Tuning a nanobody against a Pseudomonas ArsR regulator

The target is an ArsR family transcriptional regulator from Pseudomonas: MLPLTALANSDRLRLLYLLSQGERNGSDLESMLGIQQPTLSQHLTVLRREELVKTRREGRQVFNRISTPAALAVIQTLYDQFCAGEAP

The starting nanobody, numbered sequentially along its chain, is: QVQLQESGGGSVQPGGSLTLSCAASGYTSSIHAMGWFRQAPGKENEGVAAISIRTGDTTYADSVKGRFTISRDNAKDTVYLRMNSLKPEDTAIYYCASSLVFSRDKKFYKYWGQGTQVTVSS

Structure prediction before any mutation:
Amino acid sequence: MLPLTALANSDRLRLLYLLSQGERNGSDLESMLGIQQPTLSQHLTVLRREELVKTRREGRQVFNRISTPAALAVIQTLYDQFCAGEAP
Amino acid sequence: QVQLQESGGGSVQPGGSLTLSCAASGYTSSIHAMGWFRQAPGKENEGVAAISIRTGDTTYADSVKGRFTISRDNAKDTVYLRMNSLKPEDTAIYYCASSLVFSRDKKFYKYWGQGTQVTVSS
Repeated sequence: MLPLTALANSDRLRLLYLLSQGERNGSDLESMLGIQQPTLSQHLTVLRREELVKTRREGRQVFNRISTPAALAVIQTLYDQFCAGEAP
Repeated sequence: QVQLQESGGGSVQPGGSLTLSCAASGYTSSIHAMGWFRQAPGKENEGVAAISIRTGDTTYADSVKGRFTISRDNAKDTVYLRMNSLKPEDTAIYYCASSLVFSRDKKFYKYWGQGTQVTVSS
């Protein structure tokens, strides 16, 4: 079940948009979204608690990713309709 | 629903300078980053510079570092690309674009301007 309440925040939606395009560590997320700590960690905690985001470790970095195919499909659809463009 | 309009393109001699402008209109509250991209004949579209509207952070392609500067005015709706020490290799159509994320990767950019030609030749 997709937890719609977790999606009702624009910064969390941007976070999910970015993660729909690939795994990212926290430093990349801060930089690309312009979201500073502790706010980024709070958003990731919400998304992990709702099972929208999982983590994996690669060396010393922790990467975040969309956790379920259903969430990925919905977020990808939203991205395609509202965020994706066509470069010239 | 964002419209982007570039201006400031033209022809200059090698070593010259130009400043490009990009004015954004429409739903500009959705803009979190703006970037400049260029496409030369026979080459792929290249991310030249980007600026985060939220943080002011900037990033540049290696080929333009030290010569180009991206900036924005006090209002968040206009960005500039100051191009110094121009070379023939900088000849391209330059596009302004806007995004929800700070990146030089064109895949993150939804809205694009019409392009402005920059020609550097002797």

All structures and outcomes here are computed predictions about the binding interface, not measurements.

Problem: The first trial makes V101->I/K106->A in the binder's CDR3. V101 rests against target M32, while K106 only grazes target A87. Is the variant predicted to be a stronger or weaker binder than the starting design?

Solution: Stronger, so it becomes the parent, the design on which further substitutions are made. I101 keeps M32 and also reaches target L18, A106 remains peripheral, and binder K110 gains a hydrogen bond to the backbone of target Q81. Isoleucine's extra carbon may fill a hydrophobic patch better, though neither substitution is tested alone.

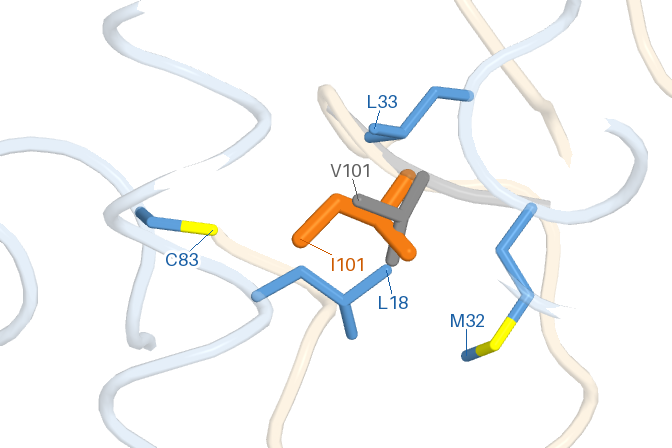
V101->I, with the old side chain in gray, the new one in orange, and target L18, M32, L33 and C83 in blue. Here and below, any dashes link polar atoms that lie close in one sampled model; the description keeps to bonds found in a majority of the models.

Problem: Binder R54, in CDR2, forms a salt bridge with target D11 and a hydrogen bond to the backbone of target L33, but sits near the target's positively charged R14. Is R54->I likely to be harmful to binding?

Solution: Yes, likely very harmful, and the parent stays. The variant cannot be placed reliably on the target. Losing the salt bridge presumably costs more than removing the charge repulsion saves.

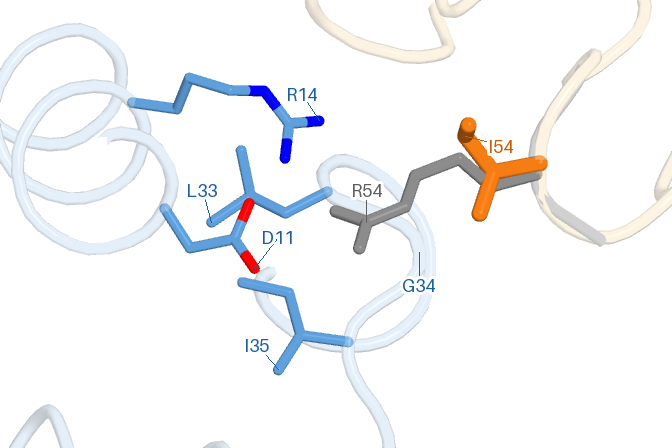
R54->I, overlaid on the parent's pose beside target D11, R14, L33 and G34.

Problem: S103, in the binder's CDR3, makes only glancing contact with target M32. Is any binding penalty expected from S103->N?

Solution: None; it's a predicted bonus, and the substitution is kept. N103 settles against M32. A backbone hydrogen bond with target G85 passes from binder Y109 to K107, while binder F108 and K110 lose their packing on target M32 and C83, respectively. The gain may reflect this wider loop adjustment as much as the longer side chain.

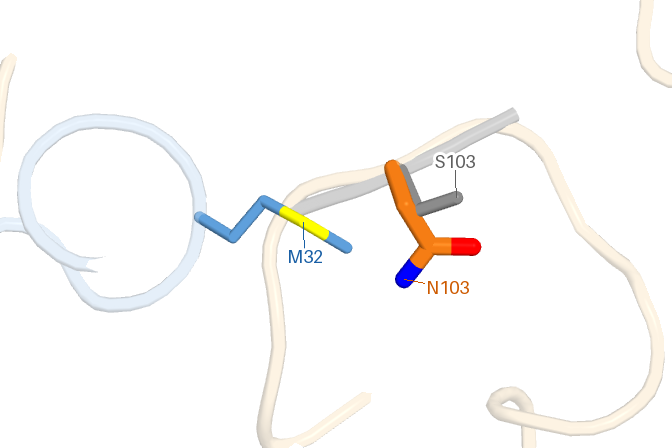
S103->N next to target M32.

Problem: T55, in the binder's CDR2, just brushes target G34. What consequence would you predict from T55->P for target engagement?

Solution: Probably weaker engagement, so threonine stays. P55 has no lasting contact, and its neighbor R54 loses both the salt bridge to target D11 and its packing on G34. Some CDR3 contacts with target C83 and G85 return without making up the difference. Proline's rigid backbone may pull R54 out of position.

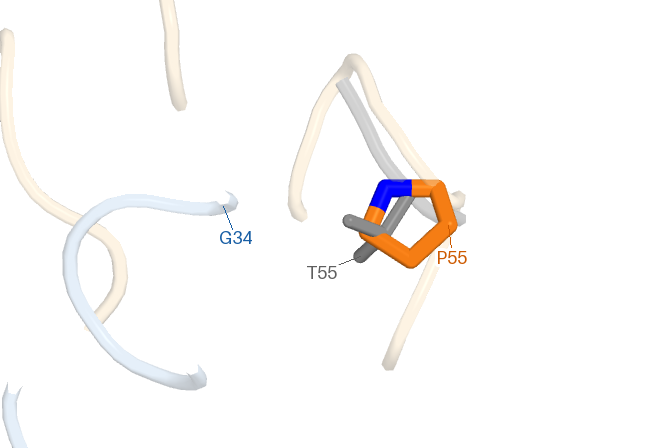
T55->P next to target G34.

Problem: F108, in the binder's CDR3, nestles against target L18, Q21 and Y79. Is the F108->Y variant predicted to hold onto the target as well as before?

Solution: No, it is expected to hold on less well and is dropped. Y108 keeps those partners and adds a hydrogen bond to target R24, so the contacts don't explain the loss. One possibility is that partly burying the hydroxyl costs more than the new bond repays.

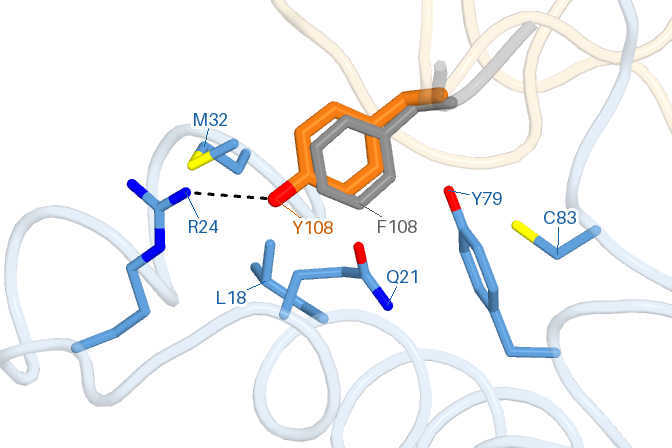
F108->Y among target L18, Q21, R24 and Y79.

Problem: In the binder's CDR3, Y109 skims target residues C83 to E86, while K110 lies against target F82 and hydrogen bonds to the backbone of target Q81. Is the binder predicted to be worse than the parent after Y109->R/K110->N?

Solution: Yes, its modelled binding is far worse, and the parent stands. No dependable bound arrangement emerges. Asparagine may be too short to replace lysine's interactions, but the arginine could also be responsible.

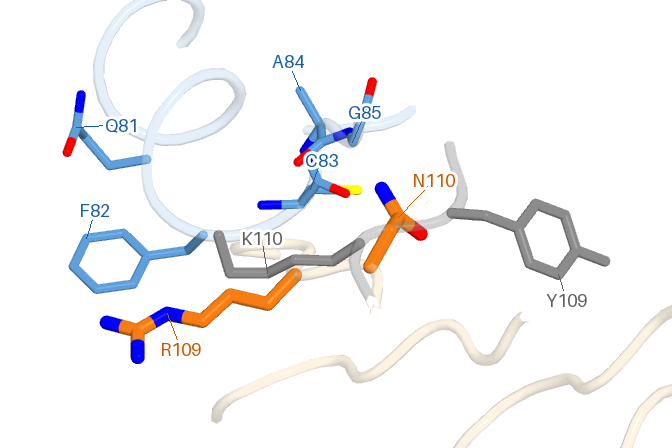
Y109->R/K110->N, overlaid on the parent's pose along target Q81 to G85.

Problem: F102, in the binder's CDR3, holds target M32 through side-chain packing and a hydrogen bond between backbones. Is the F102->L variant predicted to bind more strongly or more weakly than the parent?

Solution: More weakly, so phenylalanine stays. L102 preserves both interactions, yet binder R54 loses its hold on target D11 and G34. The broad aromatic ring may help seat the nanobody so that CDR2 can reach the target.

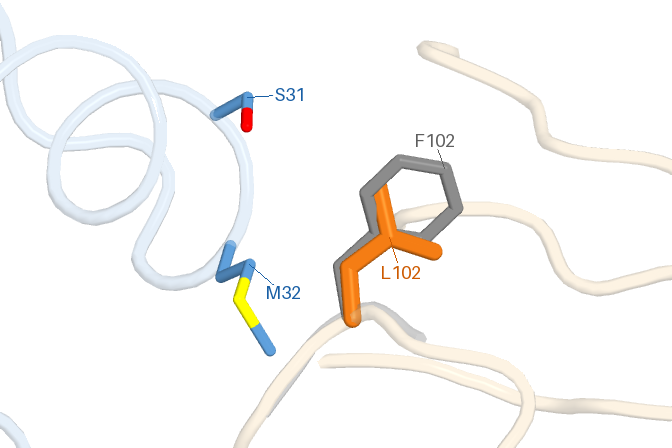
F102->L beside target S31 and M32.

Problem: L100, in the binder's CDR3, leans on target Y17 and C83, and its backbone hydrogen bonds to target R14. Binder K110 still engages target Q81 and F82. Is L100->Q/K110->W likely to harm binding?

Solution: Yes, likely a great deal, and both are discarded. Q100 keeps the backbone bond but now packs against R14 instead. W110 moves to C83, and the backbone bond between binder K107 and target G85 disappears. Both positions give up their original packing, so either could account for the damage.

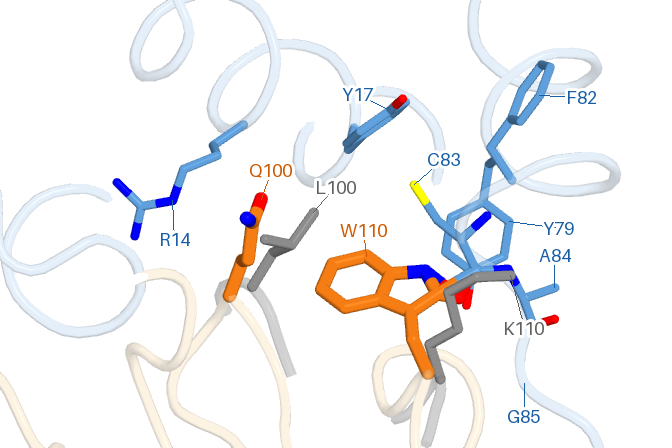
L100->Q/K110->W with target R14, Y17, F82 and C83.

Problem: This trial changes only binder K110, the partner of target Q81 and F82. Is there any predicted binding penalty from K110->H?

Solution: Yes, a large one, so lysine stays. H110 turns to target Y79 and C83, while binder F108 loses Y79, L100 loses target Y17, and K107 loses its bond with target G85. Lysine's long, flexible chain and charged tip seem to fit where a ring disturbs the neighbors.

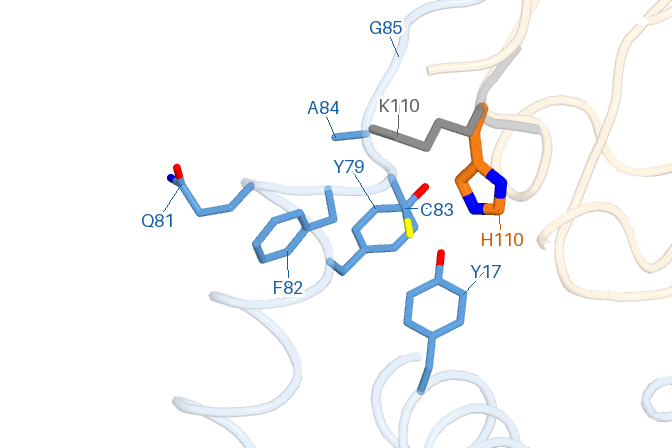
K110->H among target Y79, Q81, F82 and C83.

Problem: I101, in the binder's CDR3, sits against target L18 and M32. What is the predicted consequence of I101->R for target engagement?

Solution: Probably much weaker engagement, and the parent is retained. The prediction yields no trustworthy complex to inspect. A long, charged side chain is plausibly a poor match for a greasy patch of leucine and methionine.

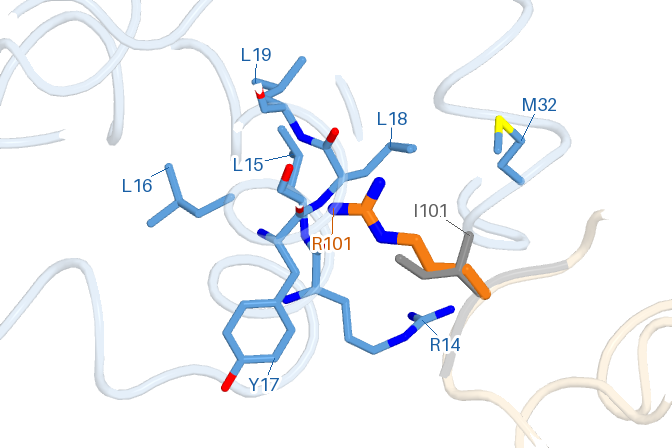
I101->R, overlaid on the parent's pose near target R14, Y17, L18 and M32.

Problem: H32, in the binder's CDR1, lies against target R14. Is the H32->Y variant expected to hold onto the target as well as before?

Solution: Yes, and the predicted hold is even better, making this the new parent. Y32 meets the same arginine and gains no new partner. Its larger, electron-rich ring may offer the positive charge a better cation-pi interaction.

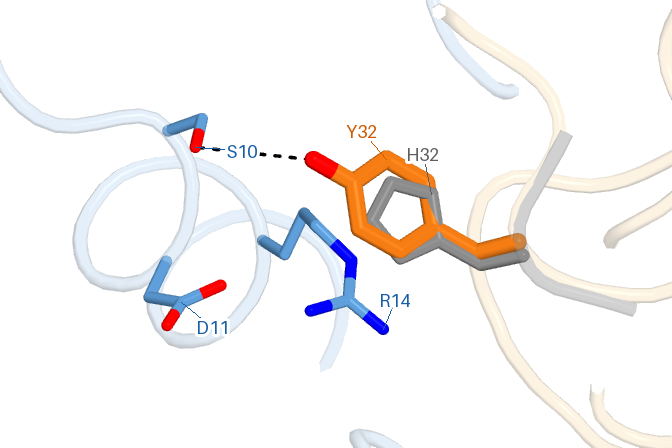
H32->Y beside target S10, D11 and R14.

Problem: Binder L100 still covers target Y17 and C83, with its backbone bonded to target R14. Is the nanobody predicted to be a worse binder than the parent after L100->D?

Solution: Yes, far worse in the prediction, so leucine stays. Like glutamine earlier, D100 keeps the backbone bond but leaves Y17 and C83 for R14. No salt bridge appears despite the opposite charges. Both variants suggest that this position needs hydrophobic packing.

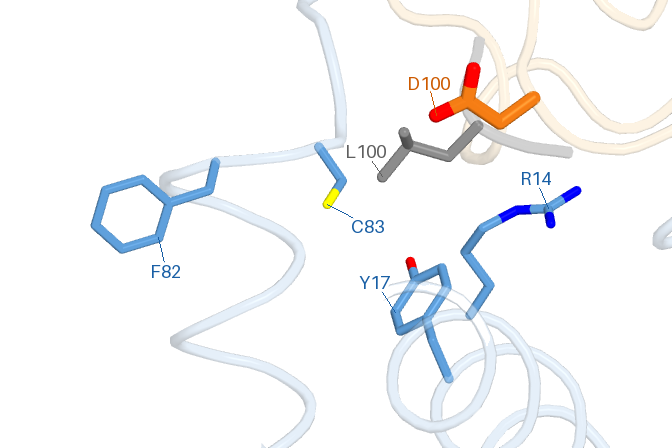
L100->D with target R14, Y17, F82 and C83.

Problem: Y109, in the binder's CDR3, has only faint contact with target C83, G85 and E86. Is the Y109->H variant a stronger or weaker predicted binder than the parent?

Solution: Stronger, and it is carried forward. H109 also stays at the fringe, while binder K107 now rests against target Q21. The smaller ring may let the loop settle, but its own contacts offer little explanation.

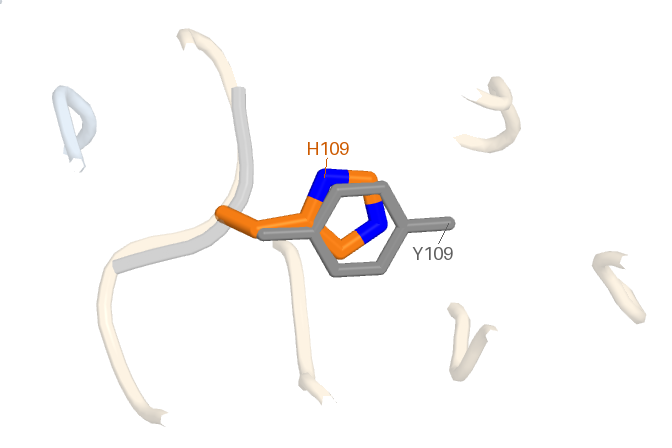
Y109->H, with no target residue near enough to be drawn.

Problem: Binder Y32 presents its ring to target R14. Is Y32->N likely to be harmful to binding?

Solution: Yes, likely severely so, and tyrosine stays. N32 still touches R14, while binder K110 slips off target F82. With tyrosine ahead of histidine and asparagine far behind tyrosine, a broad aromatic face appears to matter more than contact alone.

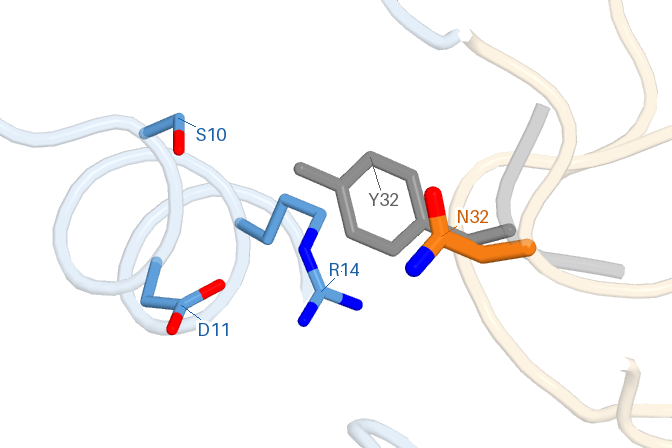
Y32->N beside target S10, D11 and R14.

Problem: Binder F102 continues to press against target M32 and pair with its backbone. Should we expect any binding penalty from F102->Q?

Solution: Yes, a heavy predicted penalty, and the parent is unchanged. Q102 keeps the backbone bond but loses the packing. Binder R54 also loses its salt bridge, and K110 leaves target F82. Leucine preserves the M32 packing and costs less, suggesting that both hydrophobicity and ring shape count here.

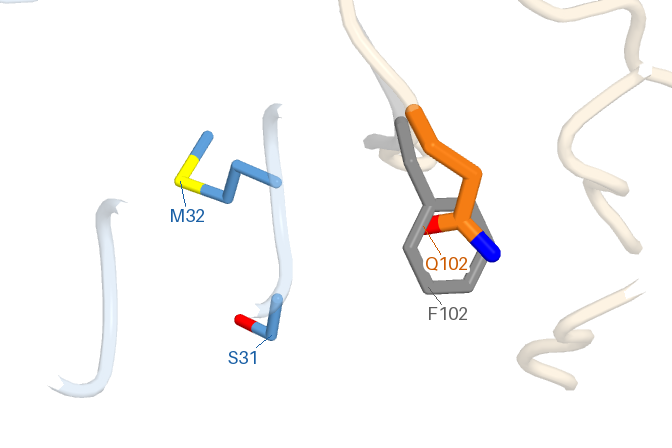
F102->Q beside target S31 and M32.

Problem: Binder R54 pairs with target D11 and rests on target G34, while A106 in CDR3 hardly reaches target G85 to A87. Is the R54->F/A106->V variant predicted to hold on as well as the parent?

Solution: No, its computed hold is weaker, and it is set aside. F54 finds no stable partner, although V106 packs against target E86 and A87. The missing salt bridge is the likelier cause, given the result with isoleucine at 54, but this pair cannot establish that.

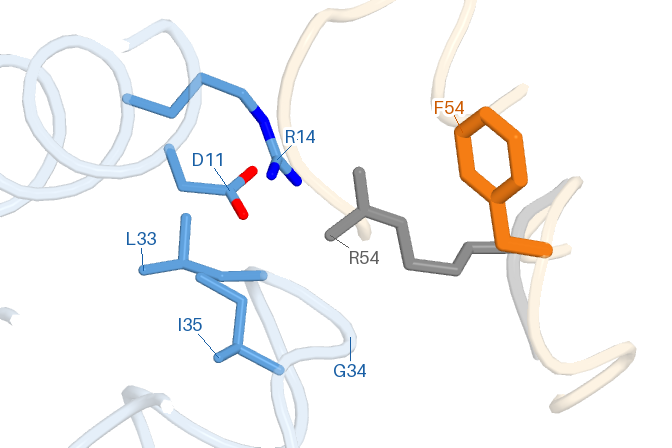
R54->F near target D11, R14, L33 and G34.

Problem: K107, in the binder's CDR3, lies against target Q21, and its backbone hydrogen bonds to target Y79 and G85. What would you predict K107->S does to target engagement?

Solution: Probably no change in engagement, so the parent stays. S107 loses the Q21 contact but keeps both hydrogen bonds, suggesting that the backbone does most of the work here.

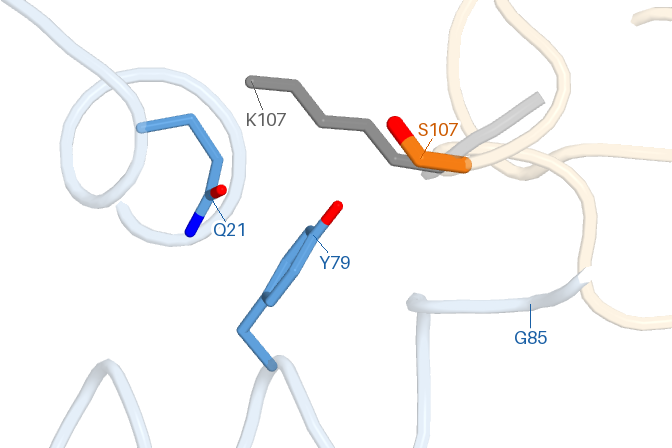
K107->S with target Q21, Y79 and G85.

Problem: Binder A106 sits at the edge of the interface, just brushing target G85, E86 and A87. Is the binder expected to be worse than the parent after A106->S?

Solution: No, it is predicted to bind about the same, and alanine is retained. S106 makes the same faint contacts, so its hydroxyl probably has little to gain or disturb.

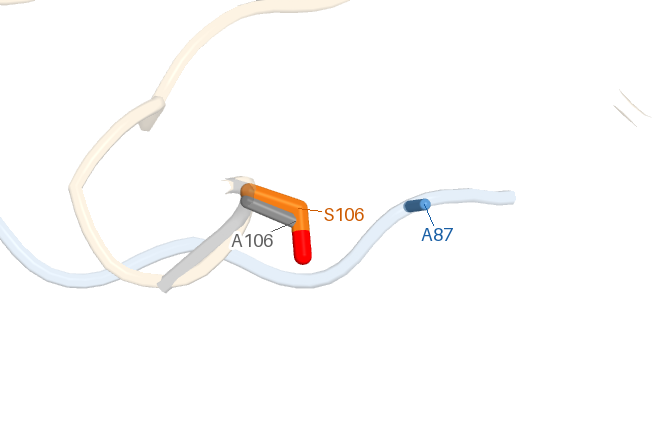
A106->S next to target A87.

The best design overall carries H32->Y/V101->I/S103->N/K106->A/Y109->H. It has a confidently modelled interface and is predicted to bind far better than the start. Its sequence is: QVQLQESGGGSVQPGGSLTLSCAASGYTSSIYAMGWFRQAPGKENEGVAAISIRTGDTTYADSVKGRFTISRDNAKDTVYLRMNSLKPEDTAIYYCASSLIFNRDAKFHKYWGQGTQVTVSS

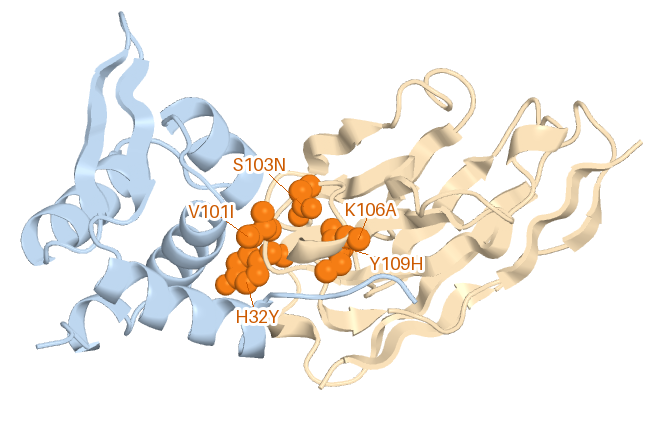
The whole final complex, with the target in pale blue, the binder in pale orange, and side chains that differ from the start as orange spheres.

Against this target, the predictions favor a hydrophobic core in the binder's CDR3: leucine at 100 for target Y17 and C83, isoleucine at 101 for target L18 and M32, phenylalanine at 102 for M32, and phenylalanine at 108 for target L18, Q21 and Y79. Around that core, they favor tyrosine at 32 against target R14, arginine at 54 to pair with target D11, and lysine at 110 to reach target Q81 and F82. The binder's framework residues N45, Y95 and W112 also meet the target's tail, though no trial varies them.

At the margins, the predictions prefer asparagine at binder position 103 and histidine at 109, and they tolerate serine at 106 or 107. They argue against polar or charged side chains in the core, even the added hydroxyl at 108, and against proline at 55 or replacing the long, positive side chains at 54 and 110.